Scientist: Let's start with the target, a phage protein from Clostridium, possibly one domain of it: MLDNVFETIVIGSNTEFLDIPEKDFFSNYDRLDIESAQSFAEKYFSMREKNGTPYVKDIKIDNSIHRVKIIVDVYKKKDEDIENSFISMSDEI
The starting binder is an antibody Fv, each chain numbered sequentially from its own first residue: VH: EVQLVESGGGLVKPGGSLRLSCAASGFTFSDYNMHWVRQAPGKGLEWVSSISSRRGTTYYADSVKGRFTISRDNSGNSLFLQMNSLRVEDTAVYYCARETDDYGGGTLSYELENWGQGTLVTVSS VL: QSVLTQTPSASGTPGQRVTISCSGSRSNIGLFGVYWFQQFPGAAPQLLIYRNDERPSGVPARFSGSKSDTSASLAISGLRSEDEAHYYCAAYDDSLRRTVFGGGTKVTVL

The predicted pose of the binder on its target:
């Protein structure tokens, strides 16, 4: 259902841009605010099975092209945390 | 021309009920989020309730939640506020207001751009 | 208590510039555009400024708005006797998910 979402990932940062048709966003939300944008981003990440947890940082509407823009920071488990989990599991054996 | 005309105000005793109406004309009523805002005599503006255009979702100020019910009839171009268990502090002029549908310029303000002339509700023994 | 803070009054003589302040927070003015109403005694509020600094058709250019961080200002240049009214700031609040208002500023023309 989210086929028309465009993503831009900023190289070297945890920032990602979600660009959504106005019609698609407002079919499920009454307004664009931080809470509704956060709900959208979490649903989008879950449906696309994306790694990490999105946190909305900014929102805007581009009326000229009828699109909603949601800027998120994405926080993933550190490689250190994954490595430590593996070491801990080995100790248990 | 956008017009909003409130009616249904009057004098009522505490614990009583009133139903306010707002007749809308000059625009496609079903496209707009609508609000009730009140103003006690000599006081400022207080947001009371809103109802969304697209989903019909209702929102209420904590001071009225559970006592007031907002509704709309899109085919009849009308907004309503059912007020139950009225209290003296509900005494105010009640305004119907239309929220903008224009999100231009990248700045979101969601302004209440058109207002009716108001209807007075007096809650008194 | 109003969520947005305005001084309760301001005054000037005809021709002067009067400035009204509106103080909010990151959840309202910090995220969303501020808008302003003019209200004459016995009348409904009328939209005066929206999106921080835009004027609806018919509002004179002597009314101007600005915003810096979480605060906003309305300025009336060339003050006239017909500008004597109450002025309210307003914004959408992300935390409360509703419209919030200032307490109003009464402008008096001396």
How does it sit?

Colleague: Both chains share the surface. Heavy-chain S52, R55, T57 and Y59 hydrogen-bond around target N28 and D30, while heavy-chain R54 lies on target F26. In the third heavy-chain loop, E99 pairs with target R31, Y103 and L108 cover target I61, and Y110 reaches R31 and L32. The light chain handles target D33, I34 and E35 through L31, F32, Y92, D94 and R97. One awkward spot is light-chain D94, a negative charge close to target D33. Keep in mind that these structures, and every verdict on binding, are computed from models of the complex, not measured.

Scientist: Claim: the candidate with Y to D at heavy-chain position 110 is a better binder than the parent, which is the starting design for now. Agree or disagree?

Colleague: Disagree; it is predicted to bind far worse, so the parent stays. Y110 rests against target R31 and hydrogen-bonds to the backbone of L32. With D110 the model finds no placement it can trust, so there are no new contacts to read. Probably a short, charged side chain cannot replace the broad aromatic one.

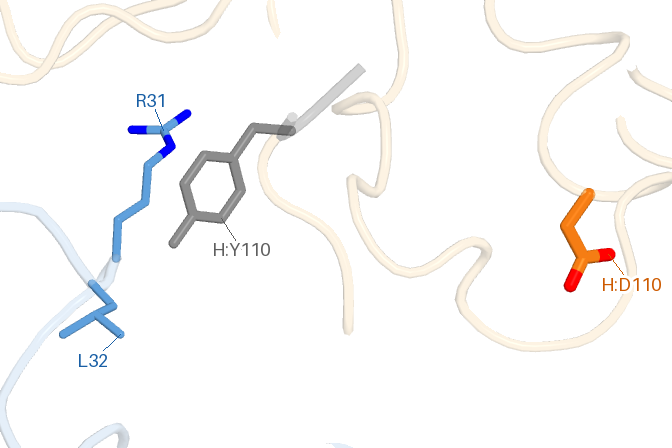
Heavy-chain Y to D at position 110, old side chain gray, new one orange, with target R31 and L32 in blue; the variant is laid onto the earlier design's pose. Each close-up shows one of several predicted models, with close polar atoms joined by dashes; the text counts only contacts that most of the models share.

Scientist: Real talk, is F to M at light-chain position 32 bad news for binding?

Colleague: No, good news: predicted binding rises, and M32 joins the parent. F32 touches target D33 and I59; M32 keeps only D33. The gains appear on the heavy chain, where R54 forms a salt bridge with target E22, R55 hydrogen-bonds to the backbone of S27, and Y103 meets N63. Perhaps the slimmer, flexible M lets the chains settle better, but its own contacts don't explain the gain.

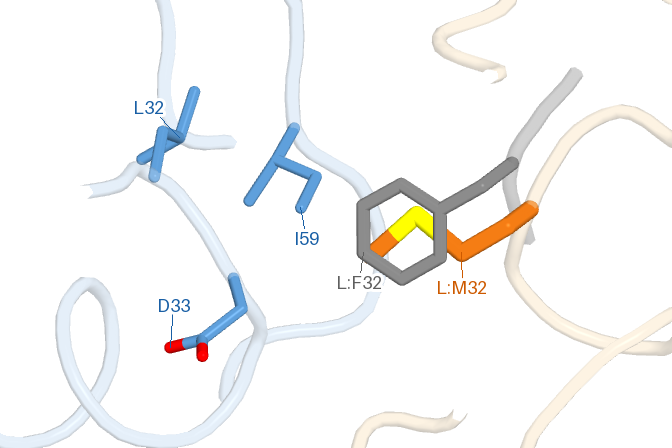
Light-chain F to M at position 32, with target L32, D33 and I59.

Scientist: Does G to T at heavy-chain position 106 weaken the interaction between the binder and the target?

Colleague: Yes, the model weakens it greatly, and the parent stands. Neither G106 nor T106 does much more than graze the target. The losses are nearby: Y103's backbone hydrogen bond to N63, G105's backbone pairing with I61, and the R54 salt bridge with E22. The likely cause is that added bulk disturbs a loop that depends on a small residue here.

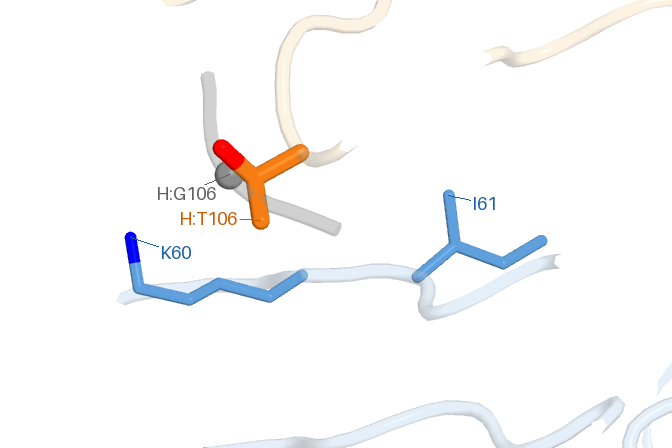
Heavy-chain G to T at position 106, with target K60 and I61.

Scientist: Suppose G to R at heavy-chain position 105 were introduced into the parent. What would happen to its binding?

Colleague: It would probably weaken a lot, by the prediction, so G105 stays. This glycine pairs backbone to backbone with target I61. R105 gains a salt bridge with target D62, and the backbone pairing passes to neighbors G104 and G106. Meanwhile R54 loses E22, and light-chain D94 loses its hydrogen bond to the backbone of E35. Opposite charges suit each other, but the large side chain apparently costs more by shifting the loop.

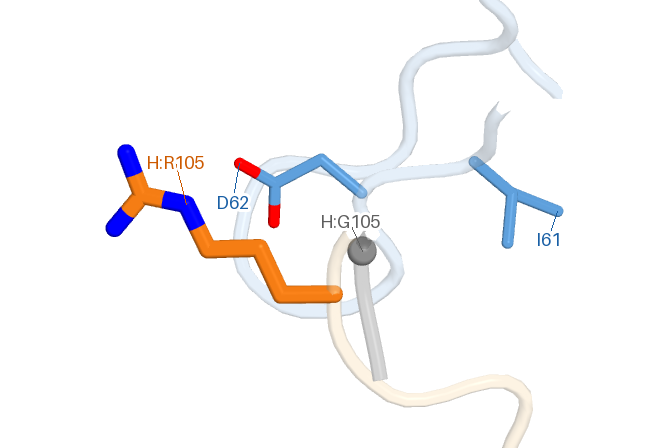
Heavy-chain G to R at position 105, with target I61 and D62.

Scientist: Can I order L to K at light-chain position 31 without worrying about losing binding?

Colleague: No, binding likely drops, and the predicted fall is large. The parent is unchanged. L31 sits against target I34, one greasy side chain on another. K31 yields no reliable pose. A plausible reason is that a charged lysine is a poor partner for isoleucine.

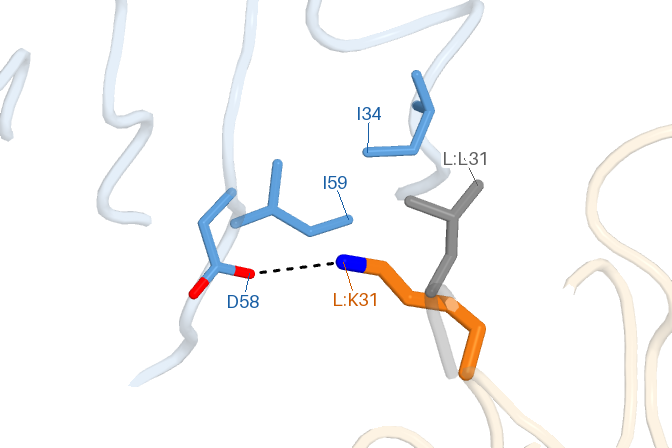
Light-chain L to K at position 31, with target I34, D58 and I59.

Scientist: Compare the candidate with G to Y at heavy-chain position 104 with the parent: which binds the target more tightly?

Colleague: The parent, by a wide predicted margin. G104 only brushes target I61 and N63, and Y104 does no better despite its size. Elsewhere, R54 loses its salt bridge with E22 and R55 its hydrogen bond to the backbone of S27, while L108 picks up L32. The new ring seems to bring bulk without useful contact.

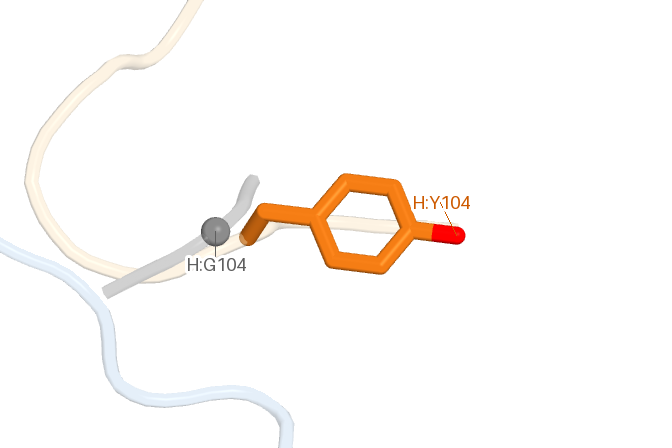
Heavy-chain G to Y at position 104; no target residue is close enough to be drawn.

Scientist: Claim: S to Y at heavy-chain position 52 makes a better binder than the parent. Agree or disagree?

Colleague: Disagree; it's predicted to be about equal, so the parent keeps S52. S52 hydrogen-bonds to target D30. Y52 gives that up, lies against D30 and R31, and hydrogen-bonds to R31 instead. R55 also gains contact with N28 and Y29, while light-chain D94 loses the backbone of E35. It looks like an even trade, since tyrosine is both polar and large enough to find other partners.

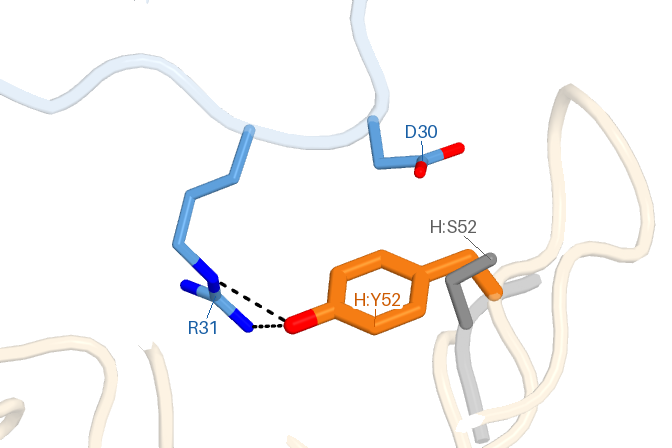
Heavy-chain S to Y at position 52, with target D30 and R31.

Scientist: Real talk, is L to W at heavy-chain position 108 bad news for binding?

Colleague: Yes, predicted binding suffers badly, and L108 remains in the parent. It nestles against target I59, K60 and I61. W108 is greasy too, yet the model offers no dependable pose. The simplest guess is size: tryptophan may be too big for the space leucine fills.

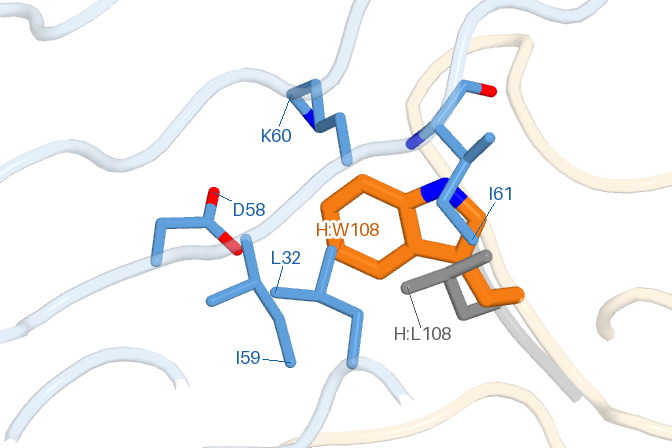
Heavy-chain L to W at position 108, laid onto the earlier design's pose, with target L32, D58, I59, K60 and I61.

Scientist: Does Y to L at heavy-chain position 103 weaken the interaction?

Colleague: Yes, it weakens it strongly in the prediction, and the parent holds. Y103 covers target I61 and N63, and its backbone hydrogen-bonds to N63. L103 keeps I61 and reaches F26 but loses N63 entirely. G105's backbone pairing with I61 goes too, as does L108's contact with I59. Grease alone seems not to be enough here; leucine lacks tyrosine's broad ring.

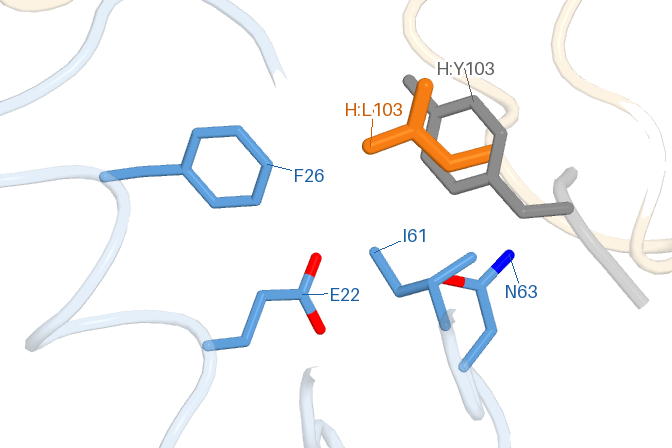
Heavy-chain Y to L at position 103, with target E22, F26, I61 and N63.

Scientist: Suppose D to V at heavy-chain position 102 were introduced. What would happen to binding?

Colleague: It would probably weaken, with a large predicted drop, so D102 stays. D102 just grazes target N63, and V102 has no lasting contact, so direct contact can't explain the size of the fall. The damage shows nearby: Y103's backbone loses N63, L108 loses I59, and R54 loses E22. Perhaps swapping a charged residue for a greasy one unsettles the loop.

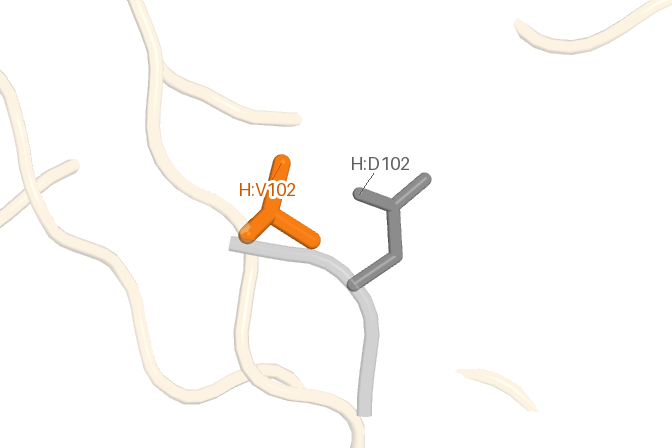
Heavy-chain D to V at position 102, with the old binder laid onto the new pose; no target residue is close enough to be drawn.

Scientist: Back to heavy-chain position 103. Can I order Y to Q there without worrying about losing binding?

Colleague: No, binding likely drops, again by a lot in the prediction. The parent keeps Y103. Q103 still touches target I61 but loses both the contact with N63 and the backbone hydrogen bond to it. G105's pairing with I61 and R54's salt bridge with E22 also vanish. Glutamine is polar but has no ring, so, as with leucine, the missing aromatic surface is the likely problem.

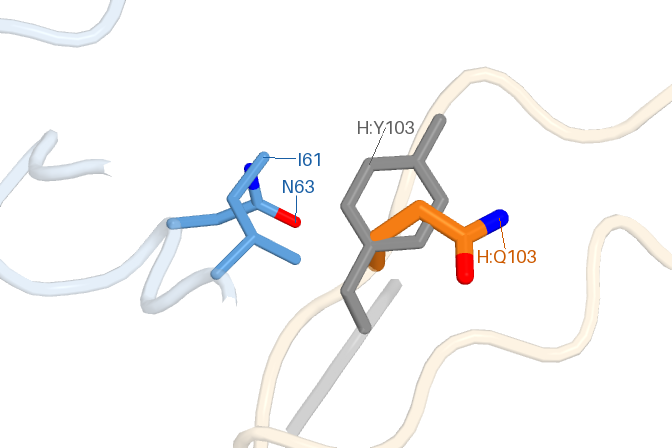
Heavy-chain Y to Q at position 103, with target I61 and N63.

Scientist: Compare the candidate with R to D at heavy-chain position 55 with the parent: which binds more tightly?

Colleague: The parent does, by a large predicted margin. R55 forms a salt bridge with target D30, and hydrogen-bonds to the backbone of S27. D55 leaves the model without a credible pose. The replacement puts a negative charge where D30 is already negative, so repulsion is the natural suspect.

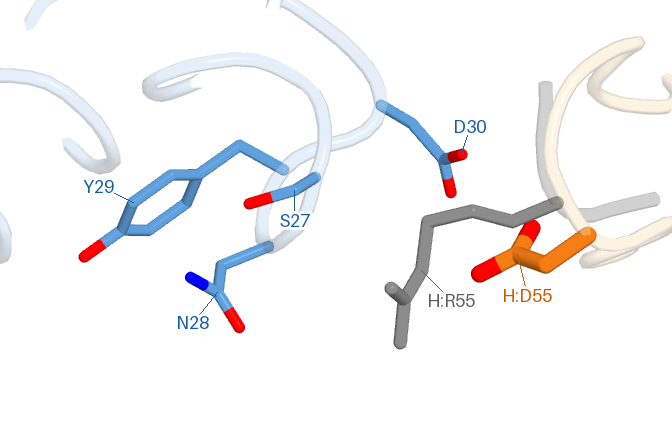
Heavy-chain R to D at position 55, laid onto the earlier design's pose, with target S27, N28, Y29 and D30.

Scientist: Claim: R to F at that same heavy-chain position 55 gives a better binder than the parent. Agree or disagree?

Colleague: Agree, it is predicted to bind better, and F55 joins M32 in the parent. F55 gives up the salt bridge with D30 but spreads over target N28, Y29 and D30, keeping the backbone hydrogen bond to D30. The R54 link to E22 and the light-chain D94 link to E35 disappear, so the gain comes despite lost polar contacts. Possibly an uncharged side chain simply suits this spot better.

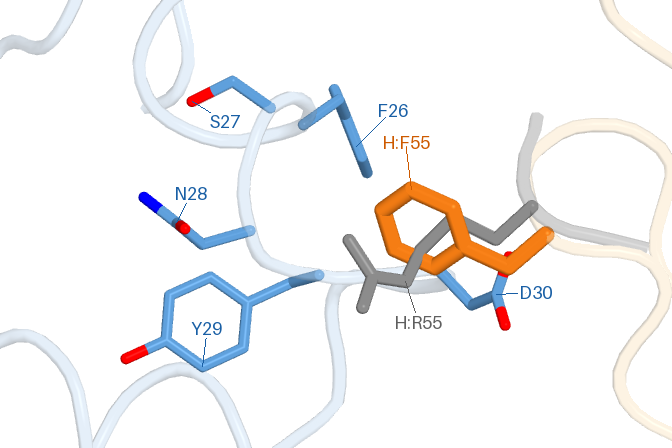
Heavy-chain R to F at position 55, with target F26, S27, N28, Y29 and D30.

Scientist: Real talk, is D to N at light-chain position 94 bad news for binding?

Colleague: No, good news: predicted binding rises, and N94 enters the parent beside M32 and F55. D94 sits near target D33, like charge facing like. N94 keeps the hydrogen bond to the backbone of I34 and the contact with I34 itself. Light-chain M32 loses touch with I59, yet the balance is favorable, probably because the repulsion is gone.

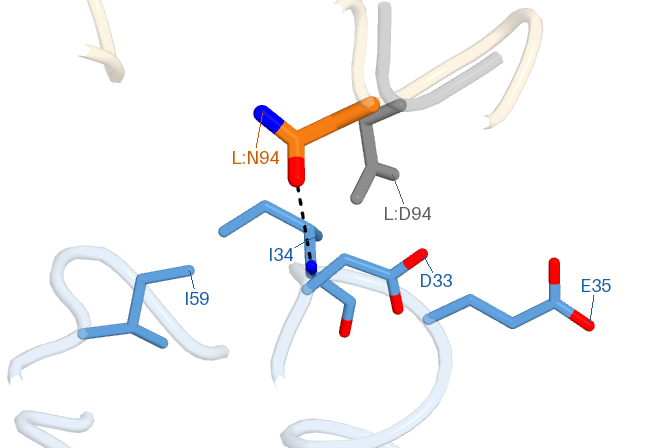
Light-chain D to N at position 94, with target D33, I34, E35 and I59.

Scientist: Does F to N at heavy-chain position 55 weaken the interaction?

Colleague: No, the predicted interaction is essentially unaffected, and the parent keeps F55. N55 barely meets D30, losing the spread over N28 and Y29. Y59 gains a hydrogen bond to D30 as T57 loses one, and M32 regains I59 while L108 lets go of K60. Those shifts may offset each other. The ring is evidently not essential here, though asparagine is also uncharged.

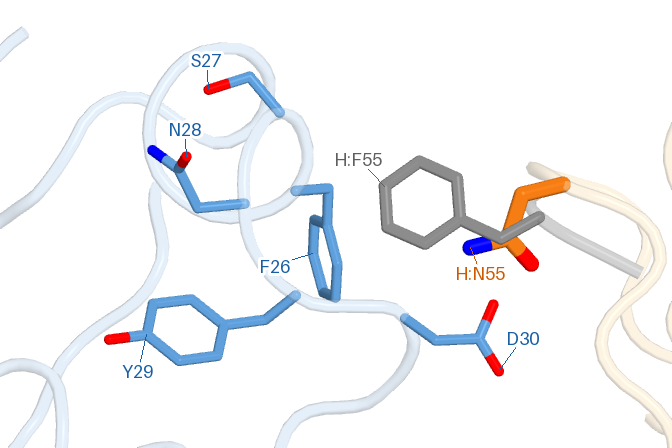
Heavy-chain F to N at position 55, with target F26, S27, N28, Y29 and D30.

Scientist: Suppose R to I at heavy-chain position 54 were introduced. What would happen to binding?

Colleague: It would probably weaken, and the predicted loss is large, so R54 stays. R54 lies along target F26; I54 only skims F26, Y29 and D30. S52 gains some contact with D30, but L108 loses K60. Isoleucine is likely too short to cover F26 as arginine does.

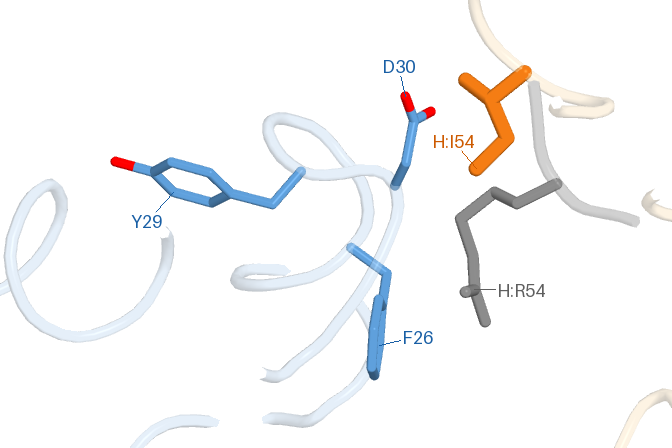
Heavy-chain R to I at position 54, with target F26, Y29 and D30.

Scientist: Can I order F to Y at heavy-chain position 55 without worrying about losing binding?

Colleague: Yes, binding should hold steady, by the prediction, though it doesn't improve, so the parent keeps F55. Y55 hydrogen-bonds to the backbone of F26 and S27 and still touches D30, but gives up N28, Y29 and the backbone hydrogen bond to D30. New polar contacts appear to pay for the lost ones.

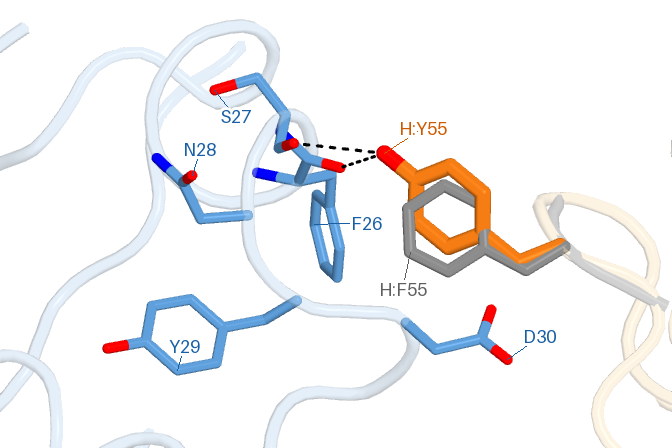
Heavy-chain F to Y at position 55, with the old binder laid onto the new pose and target F26, S27, N28, Y29 and D30.

Scientist: So which design ends up best?

Colleague: The one with light-chain M32, heavy-chain F55 and light-chain N94, predicted to bind far better than the start: VH: EVQLVESGGGLVKPGGSLRLSCAASGFTFSDYNMHWVRQAPGKGLEWVSSISSRFGTTYYADSVKGRFTISRDNSGNSLFLQMNSLRVEDTAVYYCARETDDYGGGTLSYELENWGQGTLVTVSS VL: QSVLTQTPSASGTPGQRVTISCSGSRSNIGLMGVYWFQQFPGAAPQLLIYRNDERPSGVPARFSGSKSDTSASLAISGLRSEDEAHYYCAAYDNSLRRTVFGGGTKVTVL

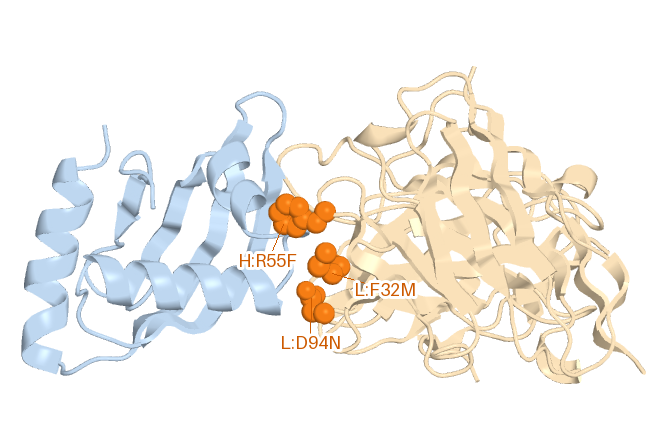
The whole final complex, target pale blue and binder pale orange, with the side chains that differ from the start as orange spheres.

Scientist: What does this target want from a binder?

Colleague: The predictions favor a heavy-chain loop that keeps its shape against the target's I59 to N63 strand. That means Y at 103, where both L and Q fall; L at 108, where W falls; and small glycines at 104, 105 and 106, where every larger side chain tried falls. D102 is best kept too, though its contacts don't say why. Y110 should stay aromatic to serve R31 and L32.

Around F26 to D30, keep the long R54 over F26. Position 55 favors an uncharged side chain: F, N and Y come out about level, R trails F, and D fails beside D30. Position 52 accepts S or Y.

On the light chain, keep L31 greasy against I34, and avoid a negative charge at 94, near D33. M beats F at 32, for reasons that remain unclear. E99, Y92 and R97 make sensible polar or charged contacts with R31, D33 and E35, but no replacement tests them.